Designing a nanobody against UPF0251 protein VC_A0091

The target is the bacterial UPF0251 protein VC_A0091, possibly a single domain of it, and the binder is a 117-residue nanobody. All structures and binding effects here are computed predictions, not measurements.

Target sequence: MARPKIPRRIECHPPASCFKPNGVPIRQLARVELAPDELEALRLVDQLGLQQQQAALQMQVSRQTLANLVKAARFKVVDCLLHQKALYIQAIDNKSSD

Starting nanobody: QVQLAESGGGLVQPGGSLRLSCSASGGTFSFYRMGWYRQAPGKQRELVASILLHSDGVTNYADSVKGRFTISRDNVEKRVYLEMNNLKPEDTAVYYCNARWVLYSYWGQGTQVTVSS

In silico complex, binder last:
């Protein structure tokens, strides 16, 4: 039969992405949304290794705002990994906003 | 693909006001920040104001415009505005809308603001 398709298993729609545990239907998983500013903070600090003060300057926010974003982002990622939640990365579909 | 459209520029006398608008269309990425930069002849482009588009709506302003300019957003219409009050000749420049996604930055074509008597 049509046992197919890896894209359907993810059940995320472009332009959004999600990451989930294997073997559990997405409907059964709690959903955690990672906002684009949280993702950028995580990229600057944890992937690129910038100091938080430097990352804050690049994001045009205060150091405290940057620290809050990093703390929230880290919690969401770890929470999903440890508690079997689906992590959603939000995107804007600009076609419908016209 | 992604297009930013600015409007609201023009000629105004010192002490006057203008309101710039920027709308984003096309593309599929969620911008985390939008803002305004300006460039006067012979000078480098500089930040004027920016605003985060999620959660708290944190704003950032250049020192030269604090107290006179206000950035705001309209999430329903997906627009960003710059209210410019008490304009000075030093504010004369081309004003550019900018939108930033994690990996990419997008720019509008610019709108001229001229402050002169």
């Amino acid at each position: 039969m049509a046992r197919p398709k890896i894209p359907r298993r993810i059940e995320c729609h472009p332009p959004a992405s999600c990451f989930k545990p294997n073997g559990v239907p997405i409907r059964q998983l709690a959903r955690v949304e990672l906002a684009p500013d949280e993702l950028e903070a995580l990229r600057l600090v944890d992937q690129l290794g910038l100091q938080q003060q430097q990352a804050a300057l690049q994001m045009q926010v205060s150091r405290q705002t940057l620290a809050n974003l990093v703390k929230a982002a880290r919690f969401k990622v770890v929470d999903c990994l440890l508690h079997q939640k689906a992590l959603y990365i939000q995107a804007i579909d600009n076609k419908s906003s016209d | 693909q992604v297009q930013l459209a600015e409007s609201g520029g023009g000629l105004v006398q010192p002490g006057g006001s203008l309101r710039l608008s920027c709308s984003a269309s096309g593309g599929t990425f969620s911008f985390y920040r939008m803002g305004w930069y300006r460039q006067a002849p012979g000078k480098q482009r500089e930040l004027v104001a920016s605003i985060l588009l999620h959660s708290d709506g944190v704003t950032n302003y250049a020192d030269s415009v604090k107290g006179r300019f206000t950035i705001s957003r309209d999430n329903v219409e997906k627009r960003v505005y710059l209210e410019m009050n008490n304009l000075k000749p030093e504010d004369t420049a081309v004003y550019y809308c900018n939108a930033r996604w994690v990996l990419y930055s997008y720019w509008g074509q610019g709108t001229q603001v001229t402050v002169s008597s």

Numbering runs sequentially along each chain, not by an antibody scheme. The target's site includes a helix bearing Pro36, Asp37, Leu39, Glu40 and Arg43, the stretch from Gln58 to Val61, and a loop containing Ala91 and Ile92. The nanobody meets it with its three binding loops (CDRs) and some framework. Each candidate is compared with the parent sequence, the best design so far.

Are F29W in CDR1 and S55Q in CDR2 worth making together? Probably, yes: binding is predicted to improve, and both are carried forward. Unlike serine, the longer Gln55 makes steady contact, hydrogen-bonding to target Asp37 and resting against Leu69. Trp29 loses the phenylalanine's faint touch on target Ala91 and Ile92, while binder Trp101 gains contact with Ile92 and the Gln90 backbone. Either mutation could be responsible.

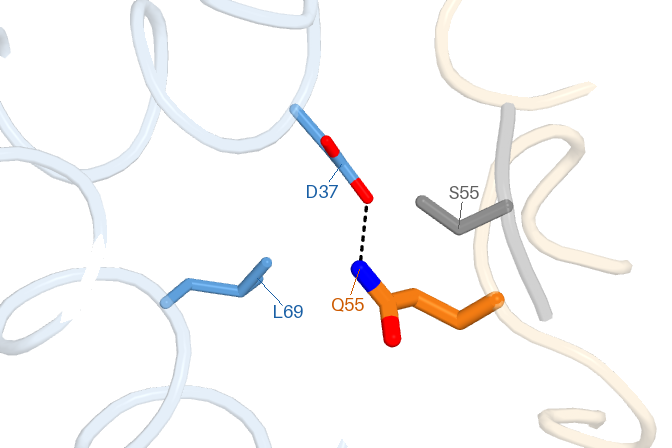
S55Q beside target Asp37 and Leu69, with the old side chain gray, the new one orange and target residues blue. Each close-up shows one of several predicted models, with close polar atoms joined by dashes; the text counts only contacts that most of the models share.

Is Y32F in CDR1 with V102L in CDR3 an improvement on the parent sequence? No, it is predicted to be a large step backward. Binder Tyr32 lies against target Pro36, Asp37, Glu40 and Met59, and Val102 against Leu39 and Glu40. The candidate cannot be placed reliably, leaving it unclear whether the missing hydroxyl or the larger leucine is at fault.

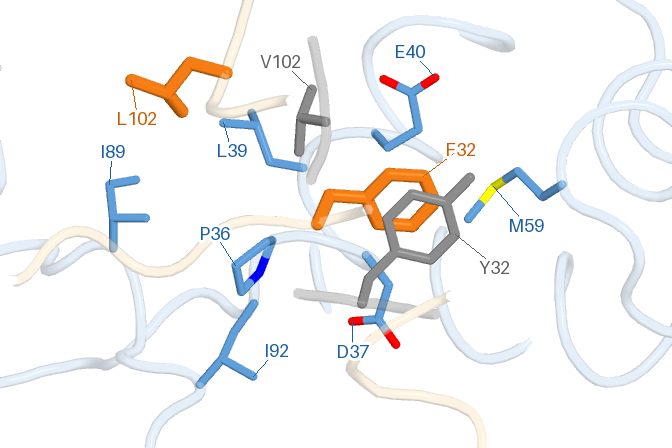
Y32F and V102L with target Pro36, Asp37, Leu39, Glu40 and Met59.

Could R33Y in CDR1 tighten the hold on the target? No, a looser hold is predicted. Binder Arg33 hydrogen-bonds to target Gln60 and the backbone of Gln58 and Met59, whereas tyrosine merely leans on Gln60. Binder Tyr37, Leu47 and Ser50 also lose Gln60, which suggests that arginine organizes this polar cluster. New packing elsewhere does not compensate.

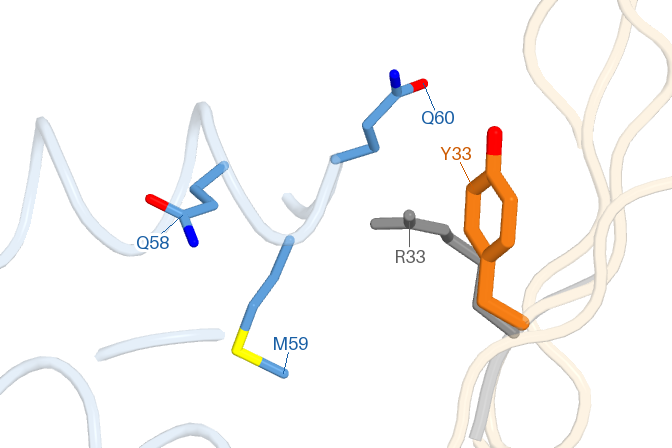
R33Y with target Gln58, Met59 and Gln60.

Do F31V and R33P in CDR1 make a stronger binder, a weaker one, or no difference? A much weaker one is predicted, with no dependable binding position. Valine shrinks a side chain that touches target Ile92, and proline cannot supply binder Arg33's hydrogen bonds. Either loss may matter.

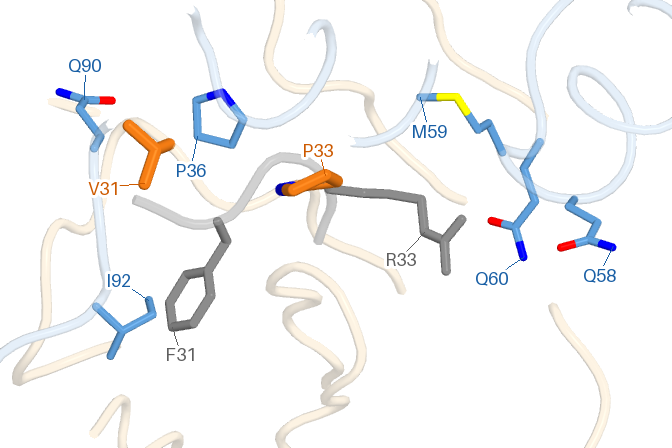
R33P and F31V, overlaid on the parent's pose, with target Gln58, Met59, Gln60 and Ile92.

Is Q55S in CDR2 with V102T in CDR3 worthwhile? Probably not; binding is predicted to fall. Ser55 still hydrogen-bonds to target Asp37 but misses Leu69. Thr102 keeps valine's packing and adds a backbone hydrogen bond to target Arg43, while binder Trp101 loses its bond to Gln90. Reduced nonpolar contact might outweigh the new bonding.

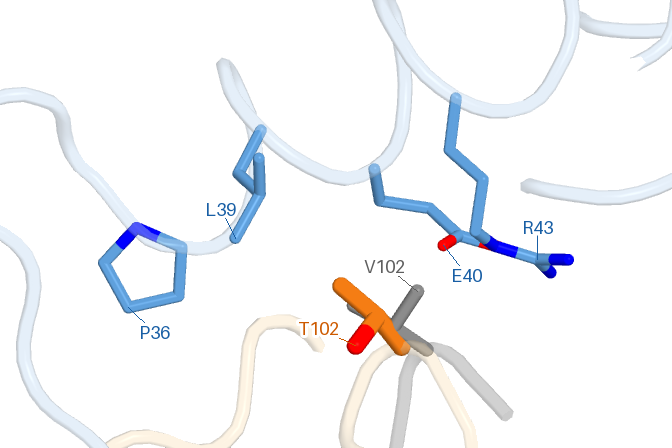
V102T with target Pro36, Leu39, Glu40 and Arg43.

Does H54K in CDR2 improve on the parent sequence? No, the prediction is a major setback, and no convincing complex forms. Binder His54 sits against target Ala35 and Pro36, a small nonpolar surface that plausibly suits a compact ring better than a flexible, charged chain.

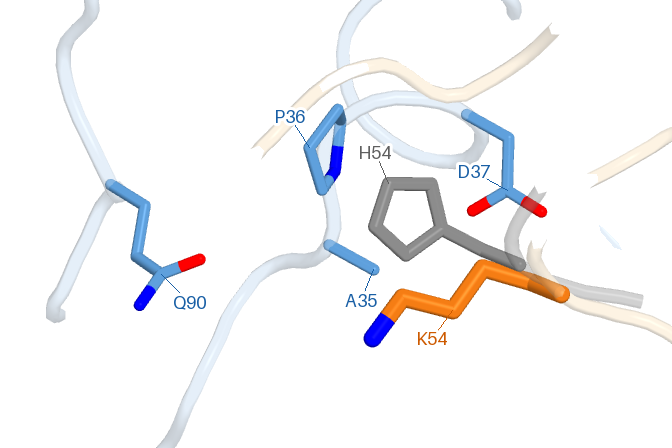
H54K with target Ala35, Pro36 and Asp37.

Could V102P in CDR3 give a firmer grip? No, the predicted grip is far looser. Proline keeps contact with target Leu39 and Glu40 and adds Pro36, and binder Arg100 gains a salt bridge to Glu40. However, the nanobody shifts, separating its Phe31 from target Ile92 and its Gln55 from Leu69, and breaking Arg33's bond to Gln60. Proline's rigid backbone may force local gains at a wider cost.

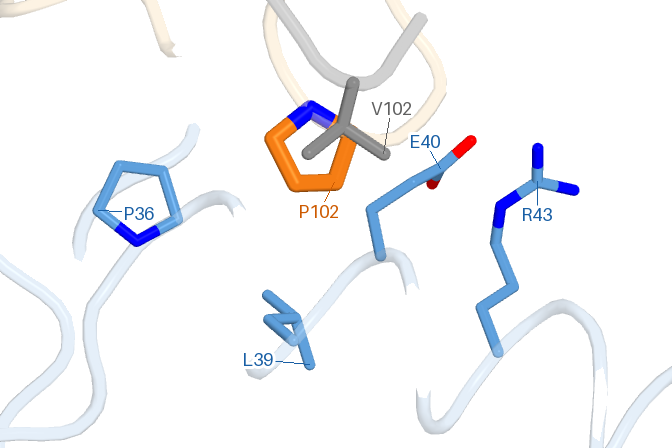
V102P with target Pro36, Leu39, Glu40 and Arg43.

Where does S30K with Y32F in CDR1 belong: stronger, weaker or unchanged? Much weaker, by prediction, with no trustworthy placement. Binder Ser30 touches target Gln90 and hydrogen-bonds to the Ala91 backbone, which lysine may disrupt. Y32F again accompanies a large drop, hinting that its missing hydroxyl matters beside the acidic helix, though it is not isolated.

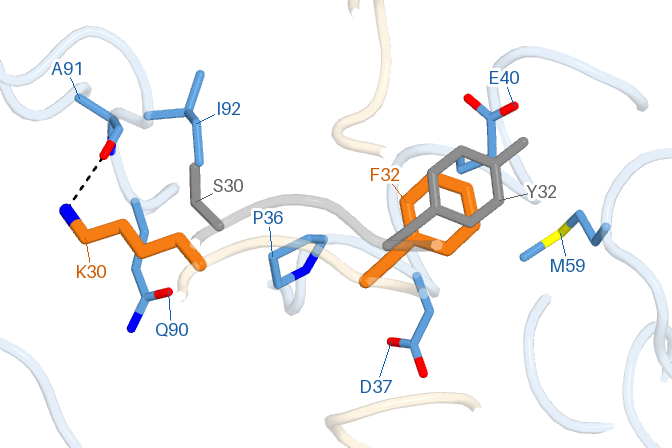
Y32F and S30K with target Pro36, Asp37, Glu40, Gln90 and Ala91.

Is it worth combining F31L in CDR1 with V58P in CDR2? Probably not; predicted binding falls sharply, and the docking is uncertain. Leucine removes the ring that meets target Ile92. Binder Val58 only grazes target Val61 and Thr65, but proline there could distort the backbone.

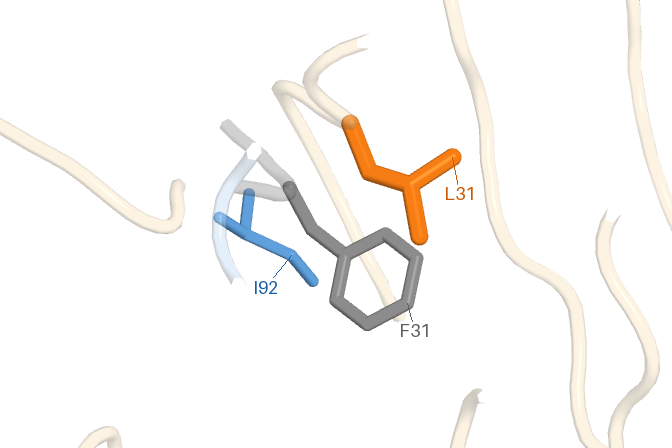
F31L beside target Ile92.

Are F31R and Y32K in CDR1 an advance on the parent sequence? No, they are predicted to be far worse, and no reliable complex emerges. Positive charge might seem to suit target Asp37 and Glu40, but these mutations remove the rings covering target Ile92, Pro36 and Met59, a likely cost.

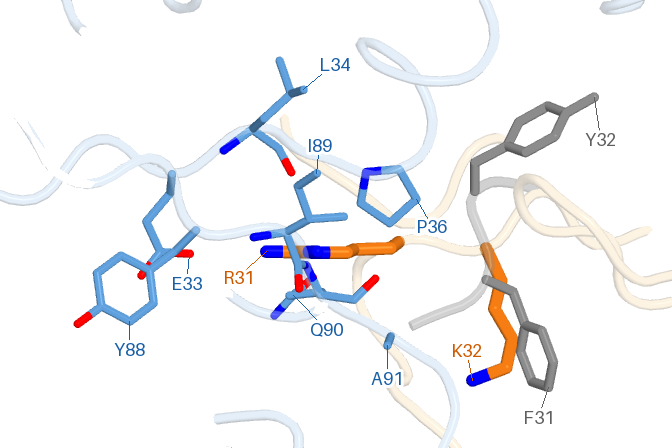
Y32K and F31R, overlaid on the parent's pose, with target Leu34, Pro36, Ile89 and Ala91.

Could G26K in CDR1 and framework-adjacent S50D in CDR2 secure a tighter hold? No, a much looser one is expected, with no settled position. Binder Gly26 has no lasting target contact, though it may give the loop flexibility. Ser50 hydrogen-bonds to target Gln60, and a charged group may fit that cluster poorly.

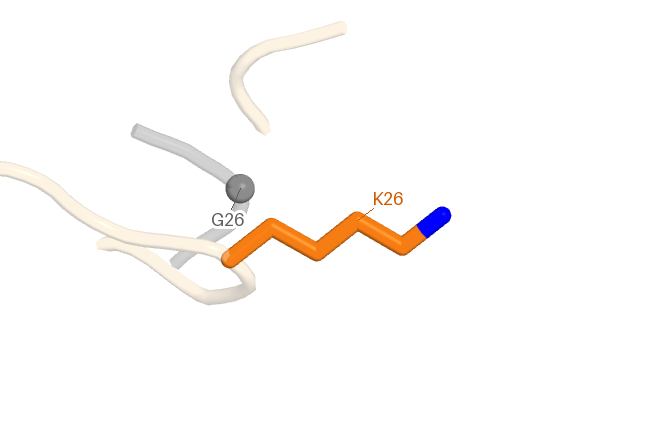
G26K, overlaid on the parent's pose, with no target residue near enough to draw.

Is S50L in CDR2 with V102Y in CDR3 stronger, weaker or the same? It is predicted to be far weaker and cannot be docked with confidence. Leucine cannot replace serine's hydrogen bond to target Gln60, and tyrosine may crowd target Leu39 and Glu40. Their effects cannot be separated.

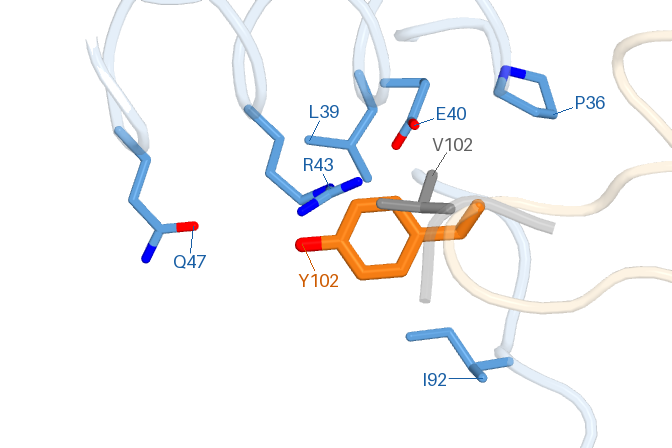
V102Y with target Pro36, Leu39, Glu40 and Arg43.

Are S30Y in CDR1 and L103E in CDR3 worth adopting? Probably, yes: a gain is predicted, and both join the parent sequence. Tyr30 trades serine's hydrogen bond for broad packing on target His13, Pro14, Ile89, Gln90 and Ala91. Glu103 forms a salt bridge with target Arg43, which leucine only brushed. The nanobody shifts, so that its Trp29 takes over from Phe31 on target Ile92, adding a backbone-to-backbone hydrogen bond, and its Arg100 moves away from the like-charged Arg43. Neither mutation can be credited alone.

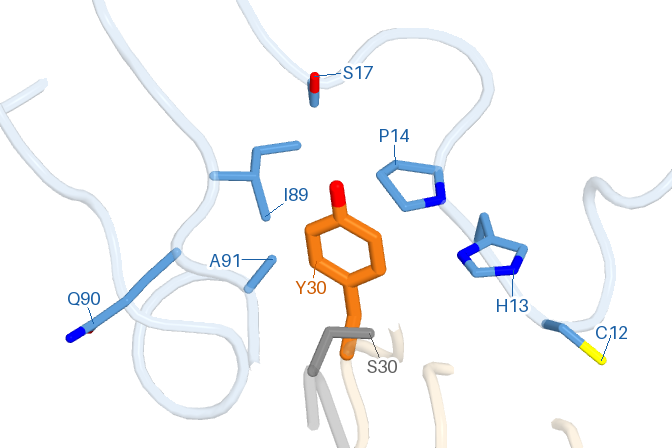
S30Y, with the old binder overlaid on the new pose, beside target His13, Pro14, Ile89, Gln90 and Ala91.

Do V102K and Y104R in CDR3 better the parent sequence? No, a steep decline is predicted, without a credible binding position. Binder Val102 now rests on target Arg43, so lysine there may be repelled. Binder Tyr104 scarcely reaches target Glu11, and any attraction arginine offers there does not rescue the candidate.

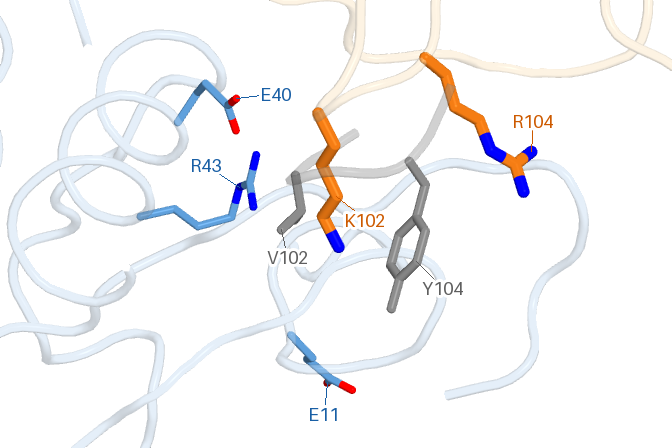
V102K and Y104R with target Glu11, Glu40 and Arg43.

Could V102L alone give CDR3 a tighter hold? Yes, a tighter hold is predicted, and the mutation is kept. Leucine reaches target Leu39 as well as Arg43, plausibly filling the space better, although binder Arg100 returns near Arg43 and Val58 loses target Val61 and Thr65. This casts further suspicion on Y32F in the earlier pairing, though the parent sequence has since changed.

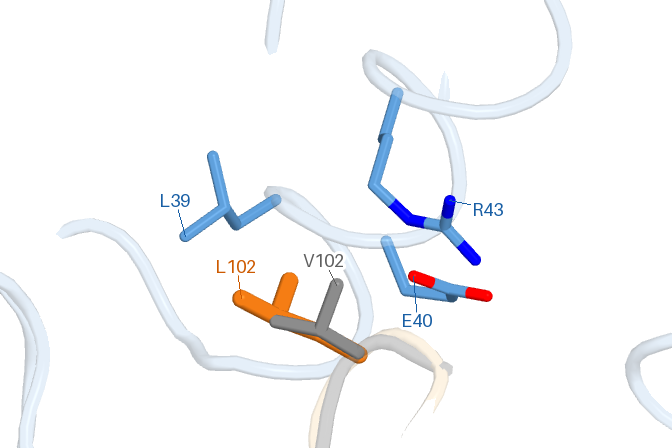
V102L with target Leu39, Glu40 and Arg43.

Does G26W in CDR1 with E103N in CDR3 strengthen binding, weaken it or leave it alone? It is predicted to weaken it greatly. Neutral Asn103 gives up the salt bridge to target Arg43, and Trp26 finds no steady partner where glycine skimmed target Asn94. The nanobody shifts, costing Trp29 its backbone bond to target Ile92 and Tyr30 its packing on Ile89 and Ala91. Either mutation could drive this.

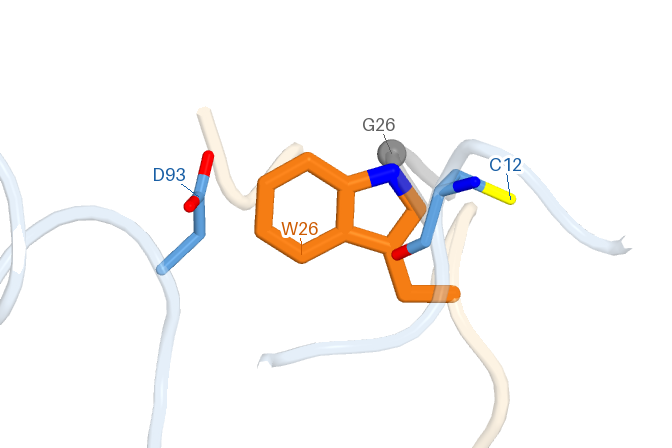
G26W, with the old binder overlaid on the new pose, near target Cys12 and Asp93.

Is L102M in CDR3 worth making? Not for binding; little change is expected, so leucine stays. Methionine keeps contact with target Arg43 but loses Leu39, while binder Val58 regains target Thr65 and Arg100 moves clear of Arg43. These changes may offset each other, so touching Leu39 does not seem essential.

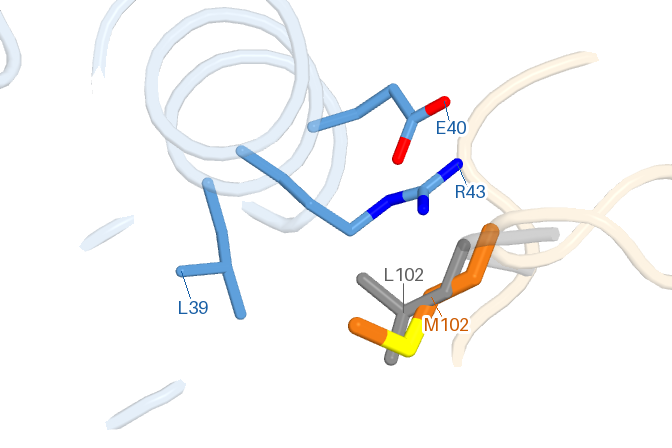
L102M with target Leu39, Glu40 and Arg43.

The best design carries F29W, S30Y, S55Q, V102L and L103E. It is predicted to bind far better than the starting nanobody, with moderate confidence in the modelled interface.

Final sequence: QVQLAESGGGLVQPGGSLRLSCSASGGTWYFYRMGWYRQAPGKQRELVASILLHQDGVTNYADSVKGRFTISRDNVEKRVYLEMNNLKPEDTAVYYCNARWLEYSYWGQGTQVTVSS

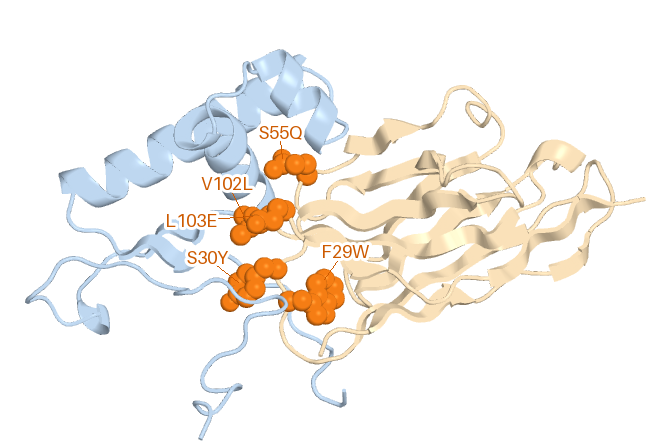
The final complex, with the target pale blue, the binder pale orange and side chains that differ from the start as orange spheres.

Against this target, the predictions favor a polar cluster around Gln60, supplied by binder Arg33, Tyr37 and Ser50. On the target's helix they favor rings at binder Tyr32 and His54 near Pro36, with Gln55 reaching Asp37 and Leu69. Target Arg43 suits leucine or methionine at binder position 102, with an acid at 103. The target's Ile89 to Asn94 stretch accepts the aromatic Trp29 and Tyr30. Of these preferences, only those at positions 33, 54 and 102 rest on single mutations.

The predictions argue against tyrosine at binder position 33, lysine at 54 and proline at 102. More tentatively, they disfavor replacing Gly26, Phe31, Tyr32 or Ser50, adding positive charge near target Arg43, and gaining local contacts at the expense of those around target Gln60 and Ile92.